Fitting an antibody to a Frankiaceae thioredoxin

A protein surface that mixes oily side chains with charged ones poses an awkward problem. Covering the oily parts sheds water favorably, but covering a charge or a backbone polar group is costly unless something replaces the water it loses. This site on a Frankiaceae thioredoxin presented such a mixture, spread over helices, strands and loops.

Target sequence: MSSTPSPAGVVTAPAGQVVTVTDRSFADLVLDSQVPVLVDFWAEWCPPCRMMAPVLDRIAADYAGRLVVASLNCDEQPQTARTYGVLAMPTFKIFRGGEPVASVVGARSGAAMRKLLDEHL

Starting antibody Fv: VH: QVQLEQSGAEVKKPGSSVKVSCKASGPDANTLFISWVRQAPGQGLEWMGRIHPFFDKKNYAQKFQGRVTFTADKSTATSYMELRSLKSEDTAVYYCARPGDIDAPLSFDVWGLGTTVTVSS VL: DIVMTQSPLSLPVIPGEPASISCRSSQSLLYSKGKNRLDWYLQKPGQSPQLLIYLASNRFSGVPDRFSGSGSGTDFTLTISRVEAEDVGVYYCLQTLNIHNRTFGGGTKLEIK

Predicted structure:
């Protein structure tokens, strides 16, 4: 997907990188995605959230073209966090076709995360 | 249980417009995309596009770009499809549809009963 | 647009016999290993369409096991192992690979001889 020119008006992330999303960009970057999106709901006060960053960077690189990895700061973007009922950090949600299809709470190993992702691609 | 209730049949003159409603019921009625599908008499199904009622994110099929507008009222969980500059070939049954099963988020397993629009001079 | 071509246009059958319906796409619908973004729908006379098969081969909840989907890439088949009278109607394939511009096949009308 990211290696092919998109139609006008479709917003795509650079392949292989975690994309920062906001309340204003969520619909375009997550809901409008042609591929599944893993959204990391995190906060600055959450040390387990920071531990996940390098895991998510590697996943974004390895799954380029098949998955978008998005990062959303819940303190700065409260509308989206509230809409999807995010109560604890980190929360990971997988979206397919703009629909939430999986949700897990808490940090986990890269292997565990990849297993979850492969079930939902 | 999720249901989609559509507005009643319409008879329109060429050159006018029509606005069909689709009210979703059940929990989370606003948080899933609603698609619009039409079917001319004796013809096949034709996907027109979709709208996310809460985020107001829209995708229009290329054939209908510029002639159709989707809107939504999230307070009533009602989506609308407006088709402008009607022609006789726009005579069709107009369905709204959405996913209802998390295992098939790209599929349409919930359908309205359809709204017949007749365009005649 | 991804063009979806169905054959045959009309399929008369005798109850109890098998039936097969073909759907071909203008480009591969394979998204990930083993997953093709292709649905099958049935529209019975006077009714809204109903989902039968998703991701080419997964039977939707409540769909009888006489219905099965197969194929990959550009060529897909819906098979009914033993046709029953209630199976009459028009069958449509739908590609969901391009989520922003989904396209149906032209339909296959299944009729009782």
């Amino acid at each position: 997907m990211s290696s092919t020119p998109s139609p006008a008006g479709v917003v795509t992330a650079p392949a292989g990188q975690v994309v920062t999303v906001t309340d204003r960009s969520f619909a375009d970057l997550v809901l409008d995605s042609q591929v599944p999106v893993l959204v990391d709901f995190w906060a600055e006060w959450c040390p387990p959230c920071r531990m996940m960053a390098p895991v998510l960077d590697r996943i974004a690189a390895d799954y380029a073209g098949r998955l978008v990895v998005a990062s959303l700061n819940c303190d700065e973007q409260p509308q989206t966090a509230r809409t999807y009922g995010v109560l604890a950090m980190p929360t990971f949600k997988i979206f397919r076709g703009g629909e939430p299809v999986a949700s897990v709470v808490g940090a986990r190993s890269g292997a565990a995360m990849r297993k979850l992702l492969d079930e939902h691609l | 249980q999720v249901q989609l209730e559509q507005s009643g049949a319409e008879v329109k003159k060429p050159g006018s417009s029509v606005k069909v409603s689709c009210k979703a019921s059940g929990p989370d009625a606003n948080t899933l995309f609603i698609s619009w599908v039409r079917q001319a008499p004796g013809q096949g199904l034709e996907w027109m596009g979709r709208i996310h009622p809460f985020f107001d994110k829209k995708n229009y099929a290329q054939k209908f770009q510029g002639r159709v507008t989707f809107t939504a009222d999230k307070s009533t969980a009602t989506s609308y499809m407006e088709l402008r500059s009607l022609k006789s070939e726009d005579t069709a049954v107009y369905y709204c549809a959405r996913p209802g099963d998390i295992d098939a988020p790209l599929s349409f397993d919930v359908w309205g009963l359809g709204t017949t629009v007749t365009v005649s001079s | 647009d991804i063009v979806m071509t169905q054959s045959p246009l009309s399929l008369p059958v005798i109850p109890g016999e098998p039936a097969s319906i073909s759907c071909r796409s203008s480009q591969s619908l394979l998204y990930s290993k083993g997953k093709n973004r292709l649905d099958w729908y049935l529209q019975k006379p006077g009714q809204s369409p109903q989902l039968l098969i998703y991701l080419a081969s997964n039977r939707f909840s409540g769909v009888p096991d006489r219905f099965s989907g197969s194929g990959s890439g550009t060529d897909f088949t819906l098979t009914i192992s033993r046709v029953e009278a209630e199976d009459v109607g028009v069958y449509y394939c739908l590609q969901t690979l391009n989520i922003h511009n989904r396209t149906f096949g032209g339909g296959t009308k299944l009729e009782i001889k």

Nothing was measured in a lab: all structures and outcomes were computer predictions. Each mutant was built on the working design, the best so far, and compared with it. Antibody residues are marked VH or VL, and unmarked residues belong to the target. Numbering runs sequentially along each chain.

The first mutant changed VH F to T at position 55, and predicted binding was much weaker. The ring, in CDR-H2, had rested against F26, A27, L31, T83 and Y84, a largely hydrophobic helical patch. The mutant could not be placed reliably, but threonine was probably too small and polar to cover that surface.

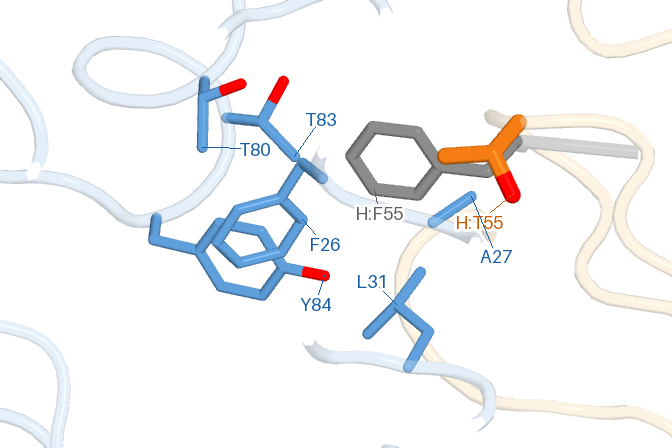
VH F to T at position 55, with the old side chain in gray, the new one in orange, and target residues including F26, L31 and Y84 in blue. The close-ups each come from a single predicted structure, whose polar contacts are dashed; a bond that most other predictions lack is treated as absent in the text.

Nearby, VH N to S at position 59 was strongly disfavored by the calculation. Asparagine had made a hydrogen bond to D32. The shorter serine may have fallen out of reach, although there was no trustworthy model of the complex to check.

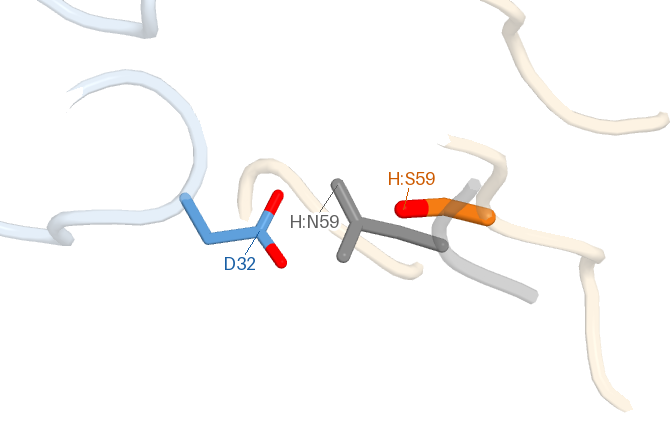
VH N to S at position 59, beside target D32.

In CDR-H3, VH L to R at position 106 was predicted to be very harmful. Leucine had lain against G97, where the lack of a side chain allows a close approach. Arginine's position was uncertain, but its length and charge may have been hard to accommodate there, next to R96.

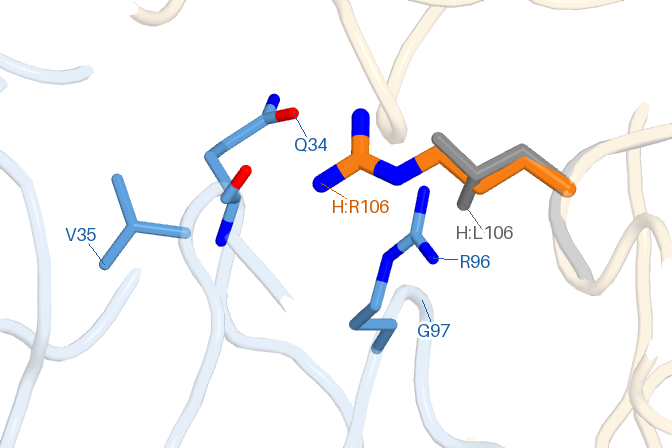
VH L to R at position 106, overlaid on the earlier pose with target Q34, V35, R96 and G97.

Changing VL H to E at position 100, in CDR-L3, made predicted binding much weaker. Histidine had touched D32 and Q34 and hydrogen-bonded to both. No dependable arrangement emerged for the mutant, and repulsion between glutamate and D32 was a plausible cause.

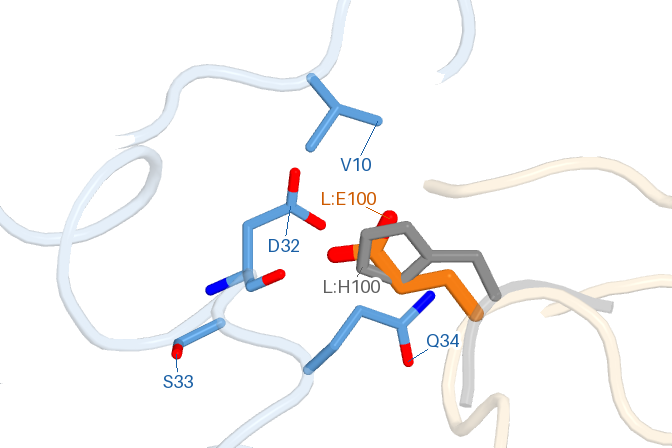
VL H to E at position 100, overlaid on the earlier pose with target D32, S33 and Q34.

The calculation disfavored VL I to N at position 99. Isoleucine had contacted Q34 and G97 while its backbone hydrogen-bonded to Q34. Asparagine could in principle keep a backbone bond, so lost nonpolar packing seemed the likelier explanation, though the mutant's contacts remained unresolved.

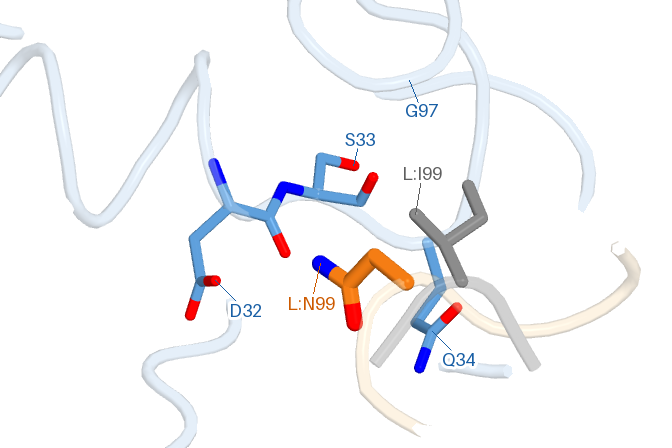
VL I to N at position 99, overlaid on the earlier pose near target Q34 and G97.

Back in CDR-H2, VH K to Y at position 57 was predicted to be very harmful. Lysine had leaned on A27 and D32 and formed salt bridges with D28 and D32. The mutant had no reliable placement, and a neutral ring presumably could not replace a positive charge between two acids.

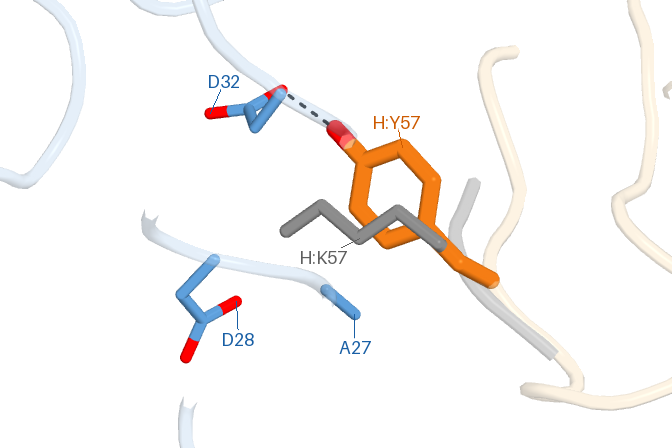
VH K to Y at position 57, with target A27, D28 and D32.

With VL H to R at position 100, predicted binding was stronger, and this mutant became the working design. In place of histidine's contacts with D32 and Q34, arginine hydrogen-bonded to the backbone of L31 and S33 and lay against G97. Its reach and multiple hydrogen-bond donors probably suited those carbonyls.

The antibody also shifted, so the benefit may not have been purely local. VH L32 moved from E99 to P100, and VH R50 gained a salt bridge with E99. VH F33 settled against E99, losing its backbone hydrogen bond to that residue and its contact with L31.

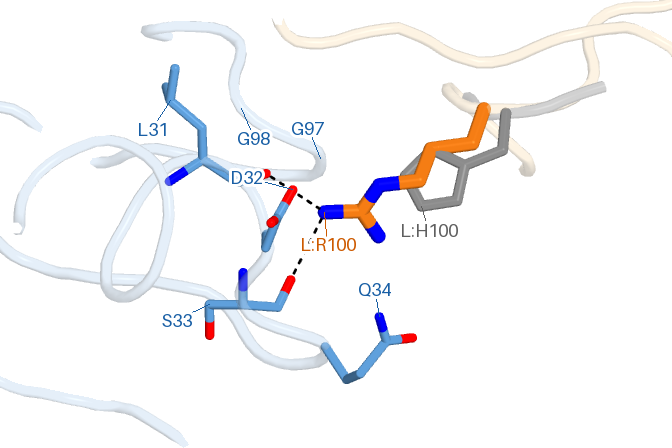
VL H to R at position 100, with the old binder overlaid on the new pose near target L31, D32, S33, Q34 and G97.

In CDR-H1, VH L to Y at position 32 was strongly favored by the calculation and was carried forward. Leucine had touched only P100, whereas the broader ring covered both E99 and P100 on the target strand. VH F33 regained its backbone bond to E99, and VH T31 gained a hydrogen bond to the backbone of T83. These gains apparently outweighed the loss of salt bridges from VH R50 and VL R102 to E99.

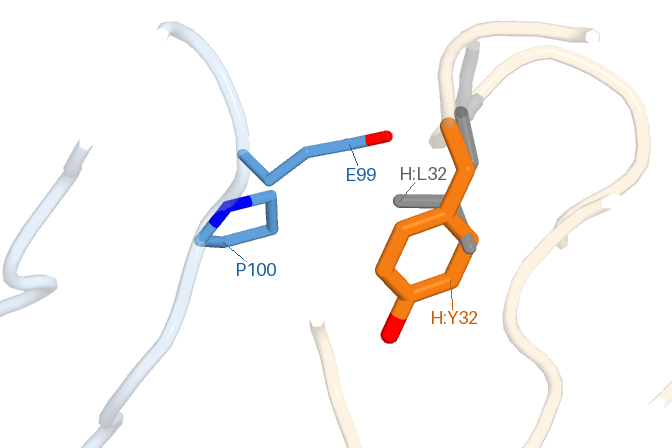
VH L to Y at position 32, with target E99 and P100.

The mutation VH F to L at position 55 left predicted binding much weaker. Leucine still reached F26, L31 and Y84 but lost the ring's contacts with A27 and T80. Together with the threonine result, this suggested that the patch needed a broad aromatic face as well as hydrophobicity.

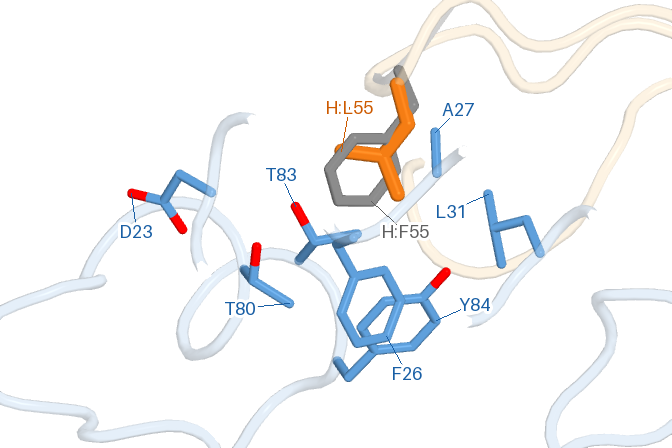
VH F to L at position 55, among target residues including F26, A27, L31, T80 and Y84.

In CDR-L1, VL R to E at position 37 was predicted to be helpful and joined the working design. Arginine had sat close to the similarly charged R96, and glutamate turned that likely repulsion into a salt bridge. The same loop also gained contacts near the target's C-terminus: VL Y31 met H120 and hydrogen-bonded to its backbone, while VL S32 bonded to the backbone of E119.

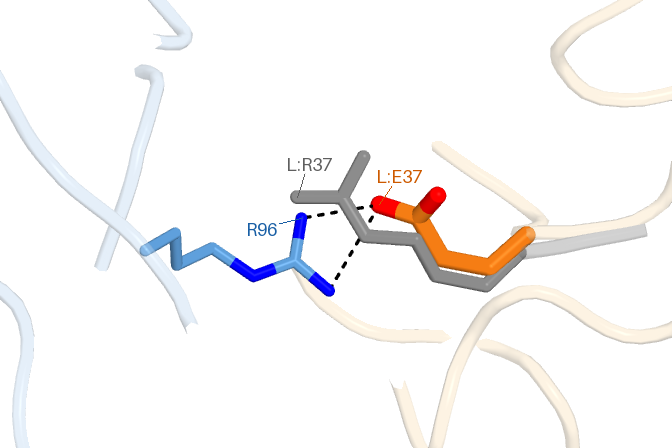
VL R to E at position 37, beside target R96.

VH N to D at position 30, in CDR-H1, was predicted to be harmless but offered no advantage and was not kept. Asparagine had only grazed T83. Aspartate formed a salt bridge with R82, and VL E37 gained packing against R96. A bridge at the interface edge may have barely repaid the cost of displacing water.

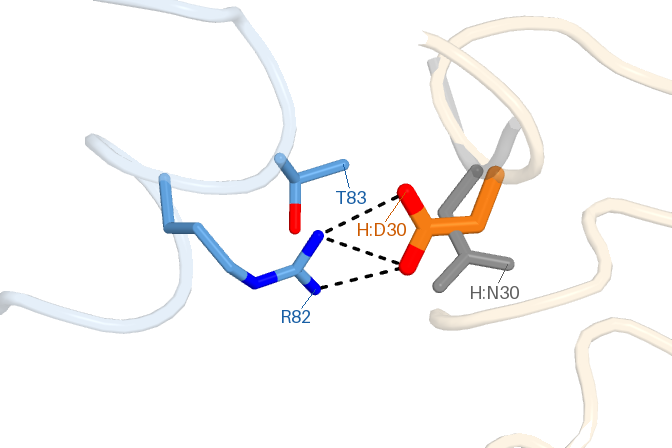
VH N to D at position 30, with target R82 and T83.

The reversion VL R to H at position 100 was disfavored by the calculation, so arginine stayed. Histidine merely brushed L31 and G97, without arginine's bonds to the L31 and S33 backbone. A new hydrogen bond from the backbone of VL L97 to R96 apparently did not compensate.

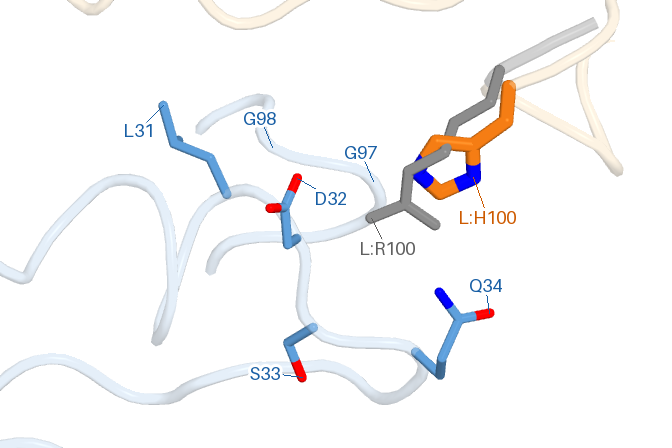
VL R to H at position 100, near target L31, S33 and G97.

After VL S to K at position 32, predicted binding was about the same, and serine was retained. Lysine rested against L121 in place of serine's hydrogen bonds to the E119 and L121 backbone, and VL Y31 lost its packing against H120. Either the exchange was roughly even or these CDR-L1 contacts contributed little.

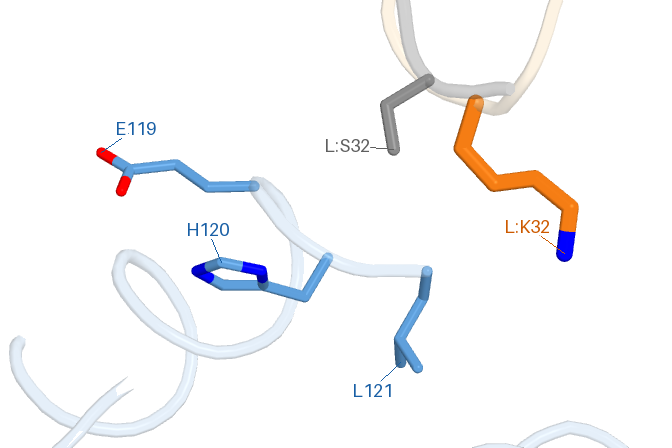
VL S to K at position 32, with target E119, H120 and L121.

The calculation was essentially indifferent to VL L to F at position 97, which was not adopted. Both side chains only skimmed R96, suggesting that extra bulk at this CDR-L3 position had little to press against. VL Y31 gained a hydrogen bond to R96 without evident benefit.

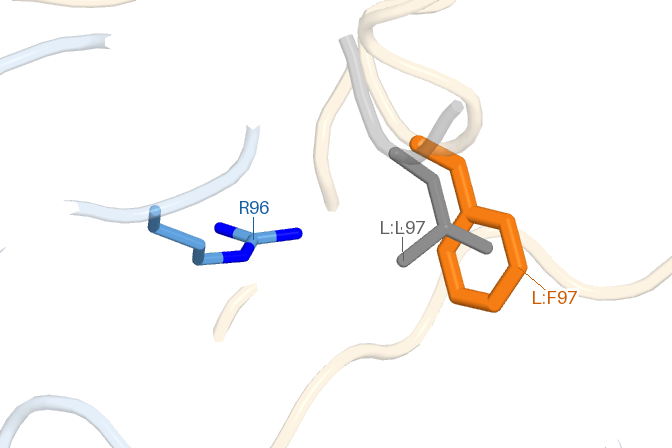
VL L to F at position 97, beside target R96.

VH K to R at position 57 was predicted to be neutral, and lysine remained. Arginine lost packing against D28 but preserved the salt bridges with D28 and D32. Set beside the tyrosine mutant, this implied that positive charge mattered more than exact shape.

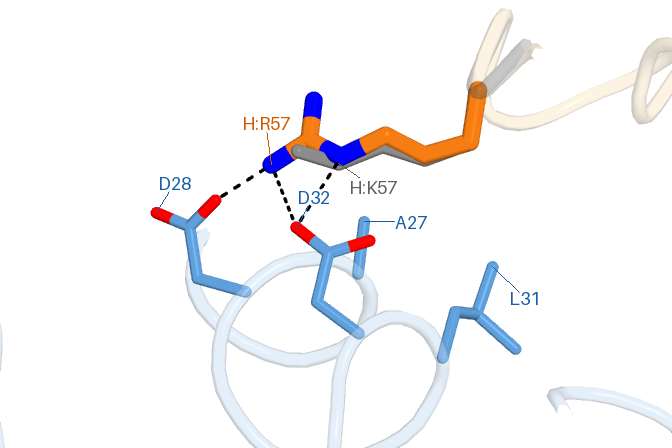
VH K to R at position 57, with target A27, D28, L31 and D32.

The best design combined VL H to R at position 100, VH L to Y at position 32, and VL R to E at position 37. Its predicted binding was much stronger than at the start, and its interface was modelled with confidence.

Final antibody Fv: VH: QVQLEQSGAEVKKPGSSVKVSCKASGPDANTYFISWVRQAPGQGLEWMGRIHPFFDKKNYAQKFQGRVTFTADKSTATSYMELRSLKSEDTAVYYCARPGDIDAPLSFDVWGLGTTVTVSS VL: DIVMTQSPLSLPVIPGEPASISCRSSQSLLYSKGKNELDWYLQKPGQSPQLLIYLASNRFSGVPDRFSGSGSGTDFTLTISRVEAEDVGVYYCLQTLNIRNRTFGGGTKLEIK

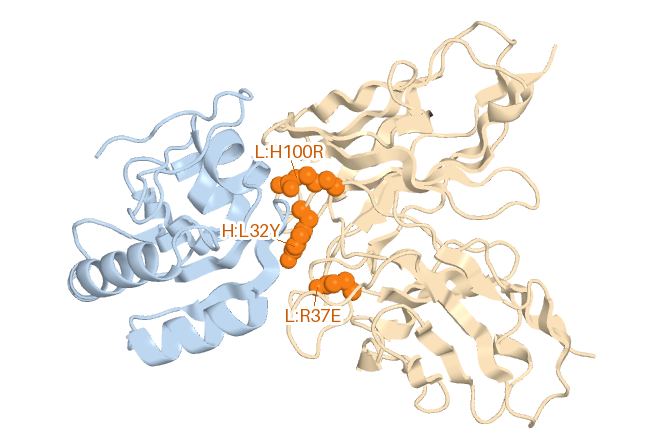
The final complex, with the target in pale blue, the binder in pale orange, and side chains that differ from the start as orange spheres.

For this target, the predictions favored aromatic rings at two places: VH F55 on the patch around F26, L31 and Y84, and VH Y32 over E99 and P100. They also favored complementary charges, with lysine or arginine at VH 57 facing D28 and D32, and glutamate at VL 37 facing R96. At VL 100 they preferred arginine, a long donor able to reach the L31 and S33 backbone.

They argued against shrinking VH 55, removing the charge at VH 57, or putting an acid at VL 100. They also supported keeping VH L106 and VL I99 nonpolar and retaining VH N59, although each was tested with only one substitution, before the pose shifted. An added salt bridge at VH 30 and larger side chains at VL 32 or VL 97 brought no predicted gain.